The target is the head-tail connector protein from Burkholderia.

Target sequence: MRDERAGIVIDLTRAKLQCRVDGDEEDALIEGYIGAARIGVEKYLKRKLYDTPEALAAADDPSGLVVDDAHEHAMLLLIGEWYAHRESSGPATGELPHAVTWLISSDRFYTV

Starting binder: SDAREKLLELLDIYLRIRRNPSPELEEAFRERLEELRREFPGDPGARAVLDWLEERYEEARRRREAREEAANN

Modelled complex:
Amino acid sequence: MRDERAGIVIDLTRAKLQCRVDGDEEDALIEGYIGAARIGVEKYLKRKLYDTPEALAAADDPSGLVVDDAHEHAMLLLIGEWYAHRESSGPATGELPHAVTWLISSDRFYTV
Amino acid sequence: SDAREKLLELLDIYLRIRRNPSPELEEAFRERLEELRREFPGDPGARAVLDWLEERYEEARRRREAREEAANN
Repeated sequence: MRDERAGIVIDLTRAKLQCRVDGDEEDALIEGYIGAARIGVEKYLKRKLYDTPEALAAADDPSGLVVDDAHEHAMLLLIGEWYAHRESSGPATGELPHAVTWLISSDRFYTV
Repeated sequence: SDAREKLLELLDIYLRIRRNPSPELEEAFRERLEELRREFPGDPGARAVLDWLEERYEEARRRREAREEAANN
């Protein structure tokens, strides 16, 4: 269980706590936000995120990163914002918020 | 960078407020926000992030207050 979840930075329980969601009615929506947040951050960075140094080493990914607090904060910010505005906007629109990109830009891959 | 690390601390307080608001956390957020504004006056990137976070904090607070009003009716 824990090893199979090594690639899950934000699990459903944590995302629901962050959004102050009780009950299970919106689980599928929130799971979608969790996946989109990871993909959005990885796409911006042009790098894959790994939950632990052991997972990164096992993947043998030269551009991979171990998740740090900034990446986690970025994902929680995204999940929280999409949930708060779920009736009017979602993960598929526009650029990431400036605060998110500002926070993680130092880890961005800068090849031509 | 120095600004990035300090804004990360502020972001952590904001996320903690979103999970579980308290007067202590909200006071800490407002105080730290103003400290960082004074500390990085010539940094437009940091200022933009601070302004964005303030807007998010105020919107979240207004939404929470509206829910509490509805619950009291």

Every structure and outcome here is a computed prediction, and none comes from a binding measurement.

## Variant 1

What follows from R4->N and R19->E in the binder's helix 1? R4 lies against target W102 and hydrogen-bonds to the target's L103 backbone, while R19 hydrogen-bonds to target Q18 and, through its own backbone, R20.

Prediction: The variant greatly underperforms the starting design, our baseline, in silico. It cannot be placed reliably on the target, so neither mutation can be singled out.

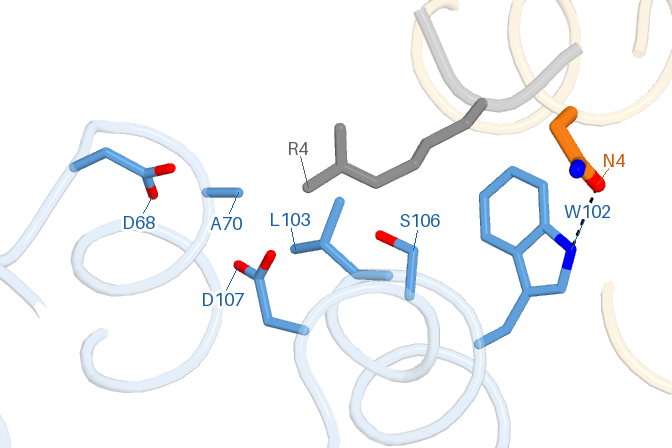
R4->N near target W102, L103 and D107, with the old side chain gray, the new one orange and target residues blue. Here and below, any dashes link polar atoms that lie close in one sampled model; the description keeps to bonds found in a majority of the models.

## Variant 2

How does R4->K fare alongside E59->I in helix 3? R4 meets target W102 and L103, and E59 hydrogen-bonds to target H85.

Prediction: In silico, this pair underperforms by a wide margin, with no dependable binding arrangement. Keeping a positive charge at position 4 is apparently not enough in this combination.

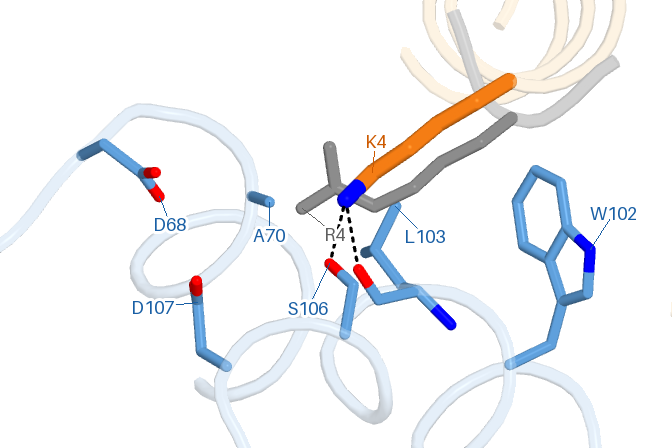
R4->K beside target W102, L103 and S106.

## Variant 3

What if R4->Y replaces the arginine beside target W102 and L103, while A46->T changes a helix 3 alanine that only grazes W102?

Prediction: The result heavily underperforms in silico. Both new side chains could crowd the tryptophan, but the modelled complex is too uncertain to show a cause.

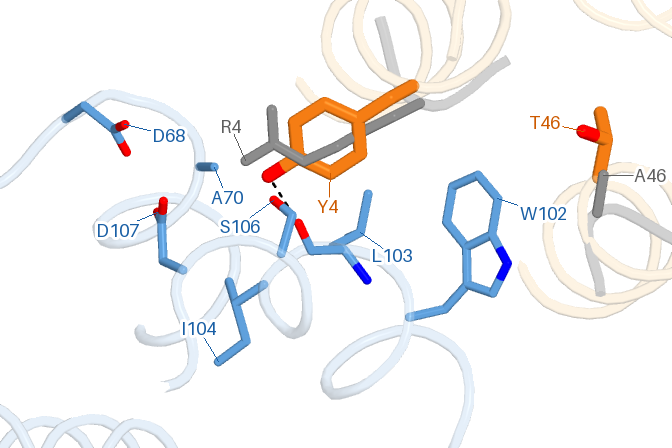
R4->Y and A46->T around target W102, L103 and I104.

## Variant 4

What do G45->Q and R67->E do in helix 3? G45 brushes target H98 and W102, and R67 sits near the likewise positive target R20.

Prediction: Together they outperform the baseline in silico and are carried forward. Neither new residue holds a lasting contact, though binder R4 trades its packing against target W102 for a salt bridge to D107. Relief of charge repulsion may help, as may glutamine's greater preference for helices.

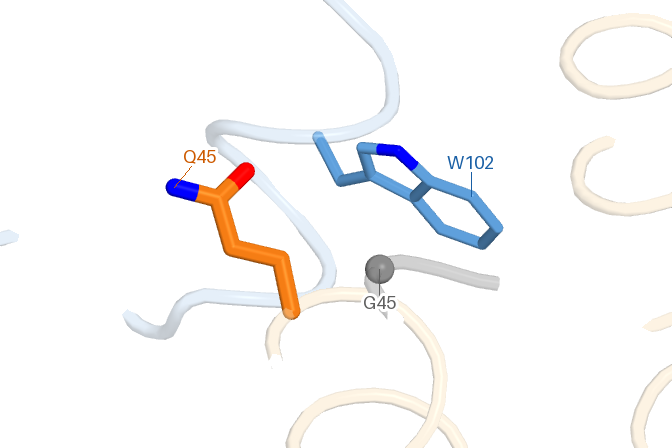
G45->Q next to target W102.

## Variant 5

Where do D12->A, L25->A and V49->T lead? D12 in helix 1 hydrogen-bonds to target H73, L25 in helix 2 has no regular partner on the target, and V49 in helix 3 rests against target H98, A99 and W102.

Prediction: This combination underperforms in silico. Binder A12 loses the hydrogen bond, and T49 keeps A99 and W102 but brings a hydroxyl to that largely nonpolar patch. Either could be costly, as could thinner packing within the binder at position 25.

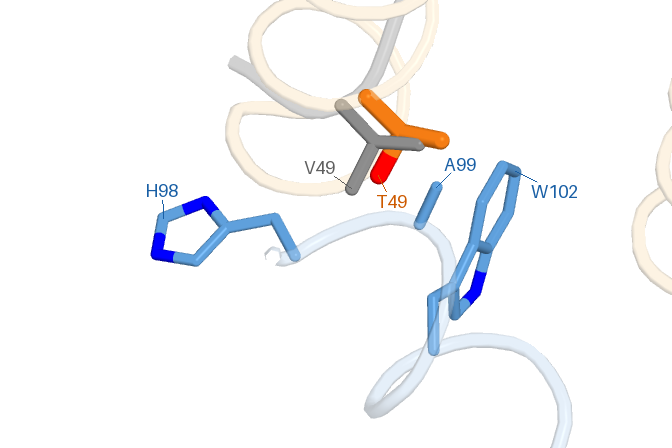
V49->T with target H98, A99 and W102.

## Variant 6

What happens with W52->Y alone? This helix 3 tryptophan touches target L77, E81, P97 and A99.

Prediction: Tyrosine outperforms tryptophan in silico and joins the baseline. It keeps L77, P97 and A99 but leaves E81, while binder L11 gains packing against target H73 and L77. The smaller ring probably covers the nonpolar surface adequately while letting helix 1 settle beside it.

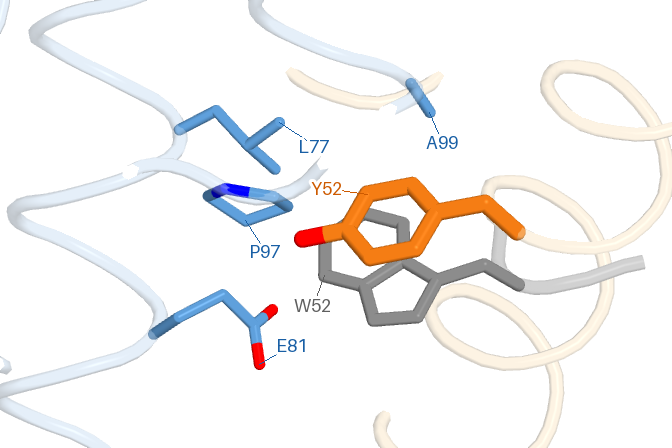
W52->Y among target L77, E81, P97 and A99.

## Variant 7

How does helix 1 respond to R4->Q and E9->G? R4 leans on target W102 and hydrogen-bonds to the target's L103 backbone, whereas E9 makes no consistent contact.

Prediction: The variant outperforms in silico and becomes the baseline. Binder Q4 lies against W102 and hydrogen-bonds to its backbone and to target S105. Glutamine's length and amide seem well matched to these polar groups, although its effect cannot be separated from that of E9->G.

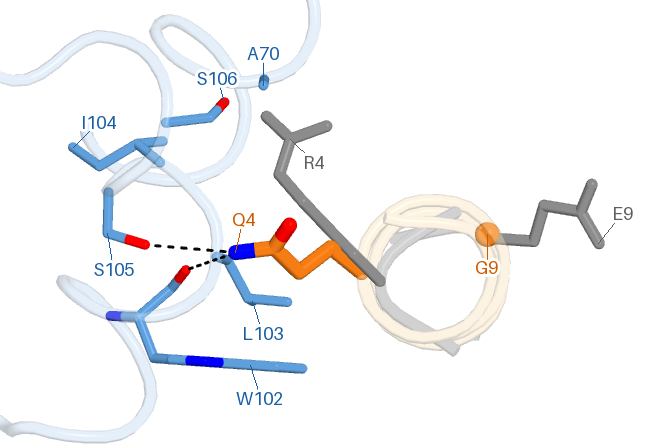
R4->Q and E9->G, shown with target W102, L103 and S105.

## Variant 8

What comes of L8->A with N20->D? L8 in helix 1 sits against target A70 and L103, and N20, in a binder loop, skims target R20.

Prediction: The pair underperforms sharply in silico. Binder A8 hardly reaches L103 and leaves A70, while D20 still only skims R20. Alanine may be too short to fill this space, though the loop mutation could also contribute.

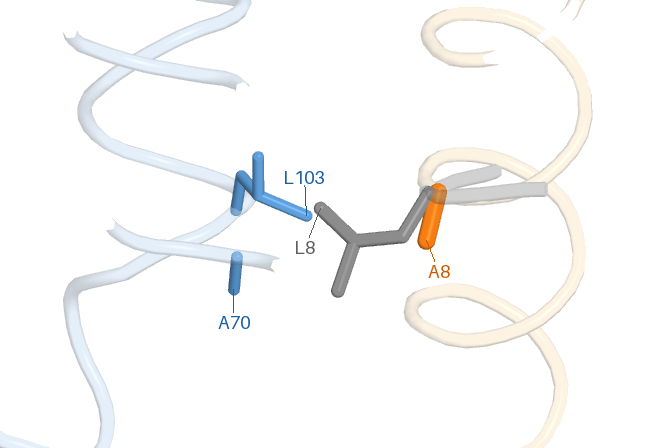
L8->A beside target A70 and L103.

## Variant 9

What is the effect of L8->F, L11->E and Q45->E? In helix 1, L8 meets target A70 and L103, and L11 meets target H73 and L77. In helix 3, Q45 hydrogen-bonds to target H98 and touches W102.

Prediction: This set greatly underperforms in silico and yields no trustworthy placement. Putting a charge at the nonpolar position 11 is a plausible cause, but there are no contacts to confirm it.

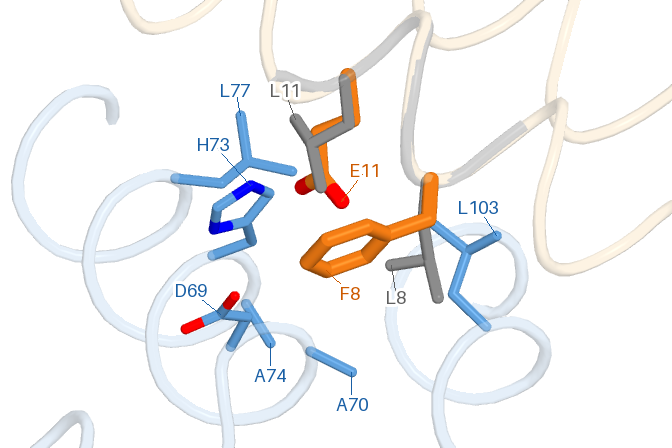
L8->F and L11->E, with the variant laid onto the earlier design's pose, near target A70, H73, L77 and L103.

## Variant 10

How do L7->V, A48->E and V49->A work out? L7 in helix 1 touches target W102. In helix 3, A48 grazes target A99, and V49 contacts target A99, W102 and L103.

Prediction: In silico the trio outperforms the baseline, and all three mutations are kept. Binder V7 reaches W102 and L103, E48 lies against target H98, and A49 retains A99 and W102. Binder A3 and A46 now meet W102 too, suggesting that smaller side chains let both helices close around it, though no mutation earns the credit alone.

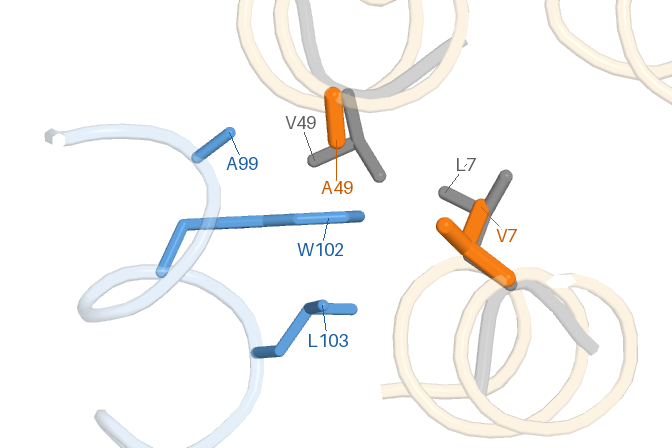
V49->A and L7->V around target A99, W102 and L103.

## Variant 11

What about L11->I and D12->E in helix 1? L11 rests on target H73 and L77, and D12 hydrogen-bonds to that same histidine.

Prediction: Despite the similar chemistry, the variant underperforms severely in silico. Binder I11 keeps both partners and adds target L103, but E12 loses the hydrogen bond. Glutamate may be too long to align with H73, and isoleucine's branching may also fit less well.

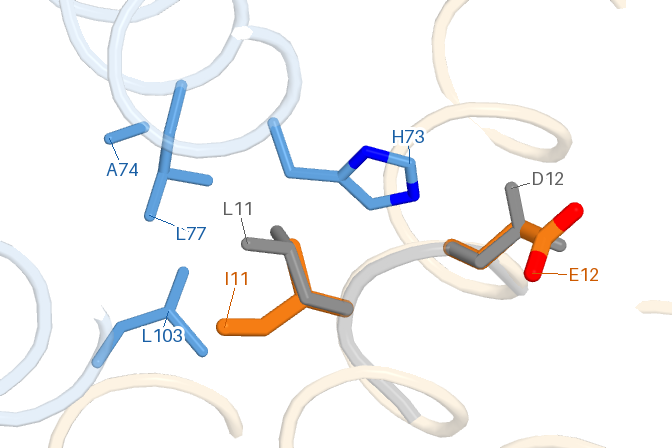
L11->I and D12->E facing target H73, L77 and L103.

## Variant 12

What does A49->L do on its own, where the helix 3 alanine sits against target A99 and W102?

Prediction: Leucine underperforms alanine by a large margin in silico. It keeps both contacts and adds target L103, but binder V7 loses its own contact with L103. The likely explanation is that extra bulk disturbs the close fit of the neighbouring helices around W102.

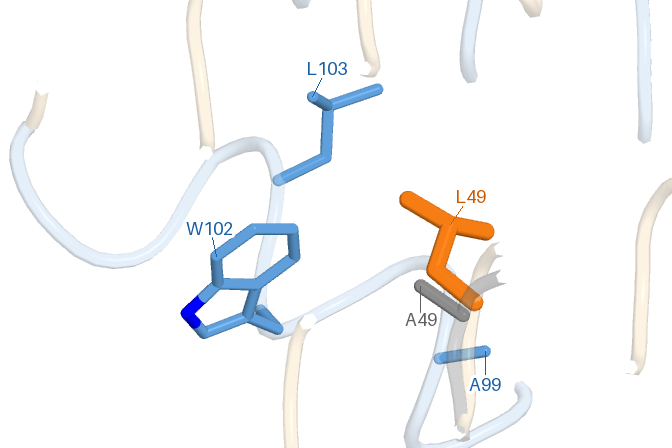
A49->L against target A99, W102 and L103.

## Variant 13

How does the binder take L8->Q and Y14->L in helix 1? L8 contacts target A70 and L103, and Y14 lies on target L77.

Prediction: The variant roughly matches the baseline in silico and is not adopted. Binder Q8 keeps A70 but not L103, and L14 only brushes L77. The lost contacts appear dispensable, although new packing between binder R19 and target L17 might compensate.

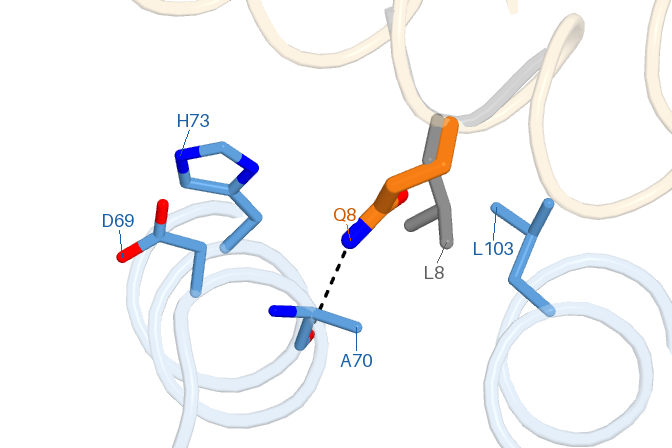
L8->Q near target D69, A70, H73 and L103.

## Variant 14

And if L8->Y comes with R18->K, also in helix 1? L8 touches target A70 and L103, while R18 makes glancing contact with target Q18, R20, G80 and A84.

Prediction: These mutations strongly underperform in silico. Binder Y8 keeps A70, and K18 gains a salt bridge to target E81 and a hydrogen bond to the target's G80 backbone, while binder Y52 loses target V100. The contacts offer no clear explanation, but a rigid ring at position 8 may shift the fit.

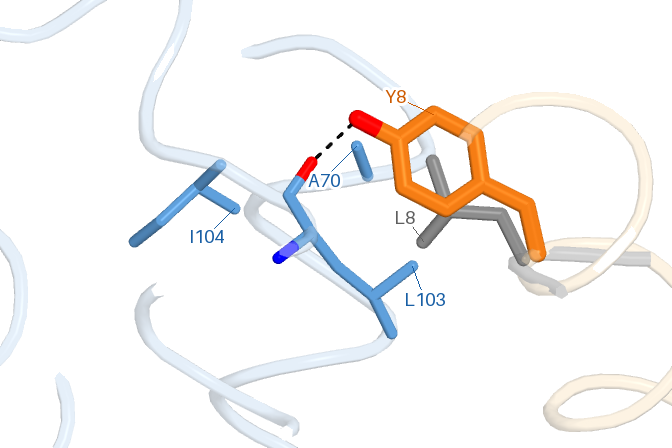
L8->Y with target A70, L103 and I104.

## Variant 15

What does Y14->L do by itself, replacing the helix 1 ring that rests on target L77?

Prediction: Performance in silico is about level, and the baseline keeps its tyrosine. Leucine scarcely reaches L77, so this contact probably contributes little. By comparison with variant 13, L8->Q also looks close to neutral.

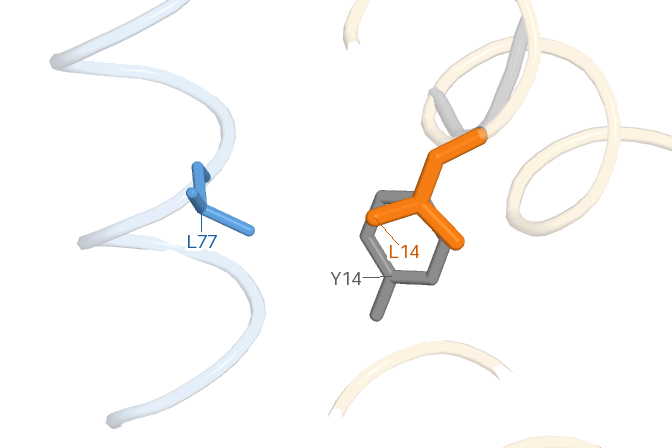
Y14->L next to target L77.

## Variant 16

Where do R19->D and E48->H take the design? R19 in helix 1 lies along target Q18 and hydrogen-bonds to it and to target R20. E48 in helix 3 touches target H98.

Prediction: The design greatly underperforms in silico. Binder D19 preserves the hydrogen bonds but loses the packing against Q18, while H48 touches target H98 and A99. Arginine's long side chain may matter beyond its hydrogen bonding, although both mutations alter charge and either could be responsible.

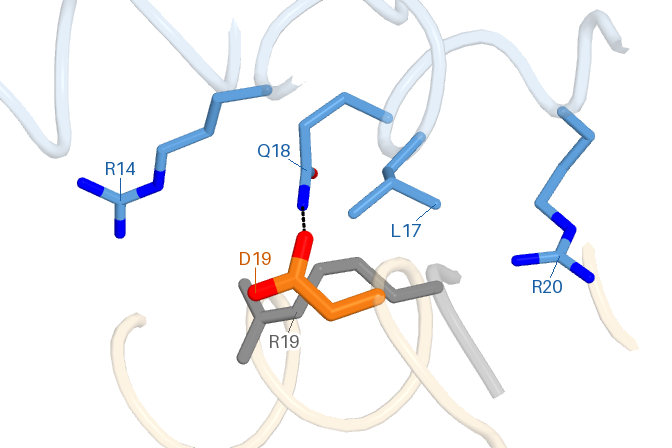
R19->D among target R14, L17, Q18 and R20.

## Variant 17

What results from R19->Y, A46->Y and L53->I? R19 in helix 1 engages target Q18 and R20. In helix 3, A46 touches target W102, and L53 has no persistent contact with the target.

Prediction: In silico, the combination underperforms heavily. Binder Y19 lies against target R14 and L17 instead, and Y46 stays on W102. Binder L15 loses Q18 and binder A49 loses target A99, suggesting that the new rings push the binder out of register.

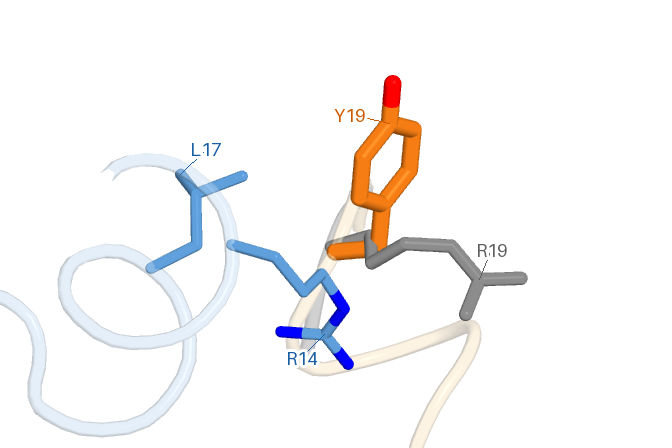
R19->Y near target R14 and L17, with the old binder laid onto the new pose.

## Variant 18

How does L15->Q combine with A49->L? L15 in helix 1 nestles among target Q18, H73, L76 and L77, with its backbone hydrogen-bonded to Q18. A49 in helix 3 meets target A99 and W102.

Prediction: The pair underperforms by a long way in silico. Binder Q15 loses L77 and the backbone bond, and L49 again takes over target L103 from binder V7. Glutamine may suit this leucine-lined site poorly, but A49->L already causes a large drop alone, so the cost of L15->Q is unknown.

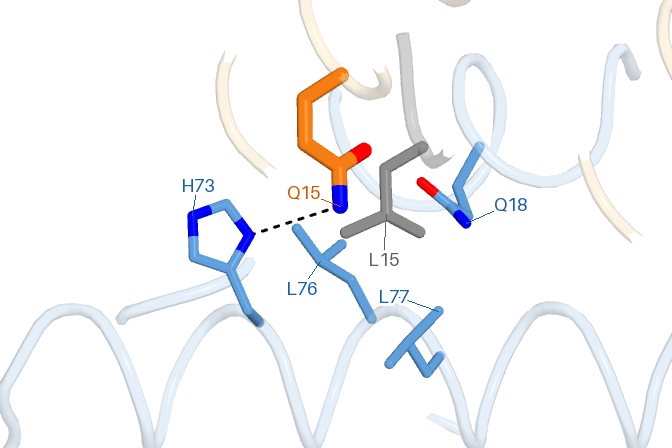
L15->Q among target Q18, H73, L76 and L77.

## Variant 19

What do S1->I, L15->N and R19->I bring? S1, at the binder's tip, grazes target W102. In helix 1, L15 contacts target Q18, H73, L76 and L77, and R19 hydrogen-bonds to target Q18 and R20.

Prediction: This variant underperforms the baseline in silico. Binder N15 hydrogen-bonds to Q18 and the H73 backbone but keeps packing only with L76. Binder I19 turns to target R14 and L17, I1 finds no stable partner, and binder D12 loses its bond to H73. The new polar contacts seem not to repay those losses.

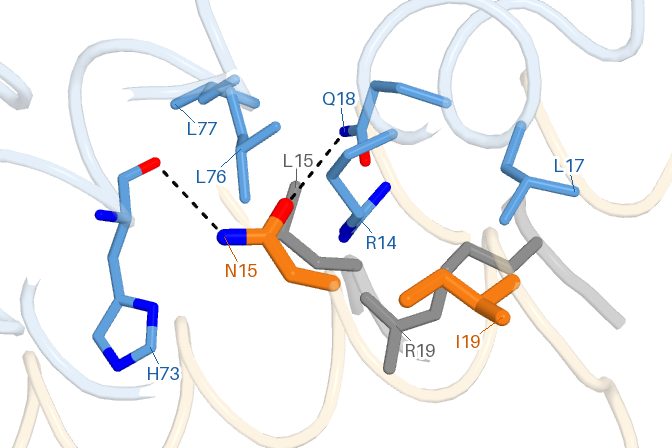
L15->N and R19->I with target R14, L17, Q18, H73, L76 and L77.

## What the predictions favor

The best design is variant 10, which far outperforms the starting binder in silico. It carries R4->Q, L7->V, E9->G, G45->Q, A48->E, V49->A, W52->Y and R67->E.

Final binder: SDAQEKVLGLLDIYLRIRRNPSPELEEAFRERLEELRREFPGDPQAREALDYLEERYEEARRRREAEEEAANN

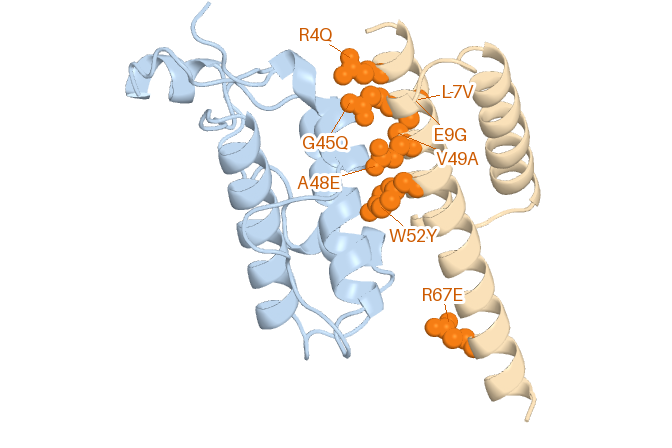
The whole final complex, with the target pale blue, the binder pale orange and side chains that differ from the start as orange spheres.

The modelled interface rests on binder helices 1 and 3. Around target A99, W102 and L103, the predictions favor compact nonpolar side chains at binder positions 7, 46 and 49, with glutamine at 4 supplying hydrogen bonds. Single mutations give the clearest preferences: alanine over leucine at 49, and tyrosine over tryptophan at 52, beside target P97, A99 and V100.

Along target Q18, H73, L76 and L77, the favored designs keep leucines at binder positions 11 and 15, a short hydrogen-bonding aspartate at 12 and a long arginine at 19, though this evidence comes from combined mutations. Position 8 accepts leucine or glutamine, and 14 accepts tyrosine or leucine. Binder R56, E59 and R63 add polar contacts with target E81, H85 and the A84 backbone, none tested individually.

The predictions argue against bulk at binder position 49 and, less directly, against alanine or rings at 8, a charge at 11, polar replacements at 15, and a positive charge at 67 near target R20.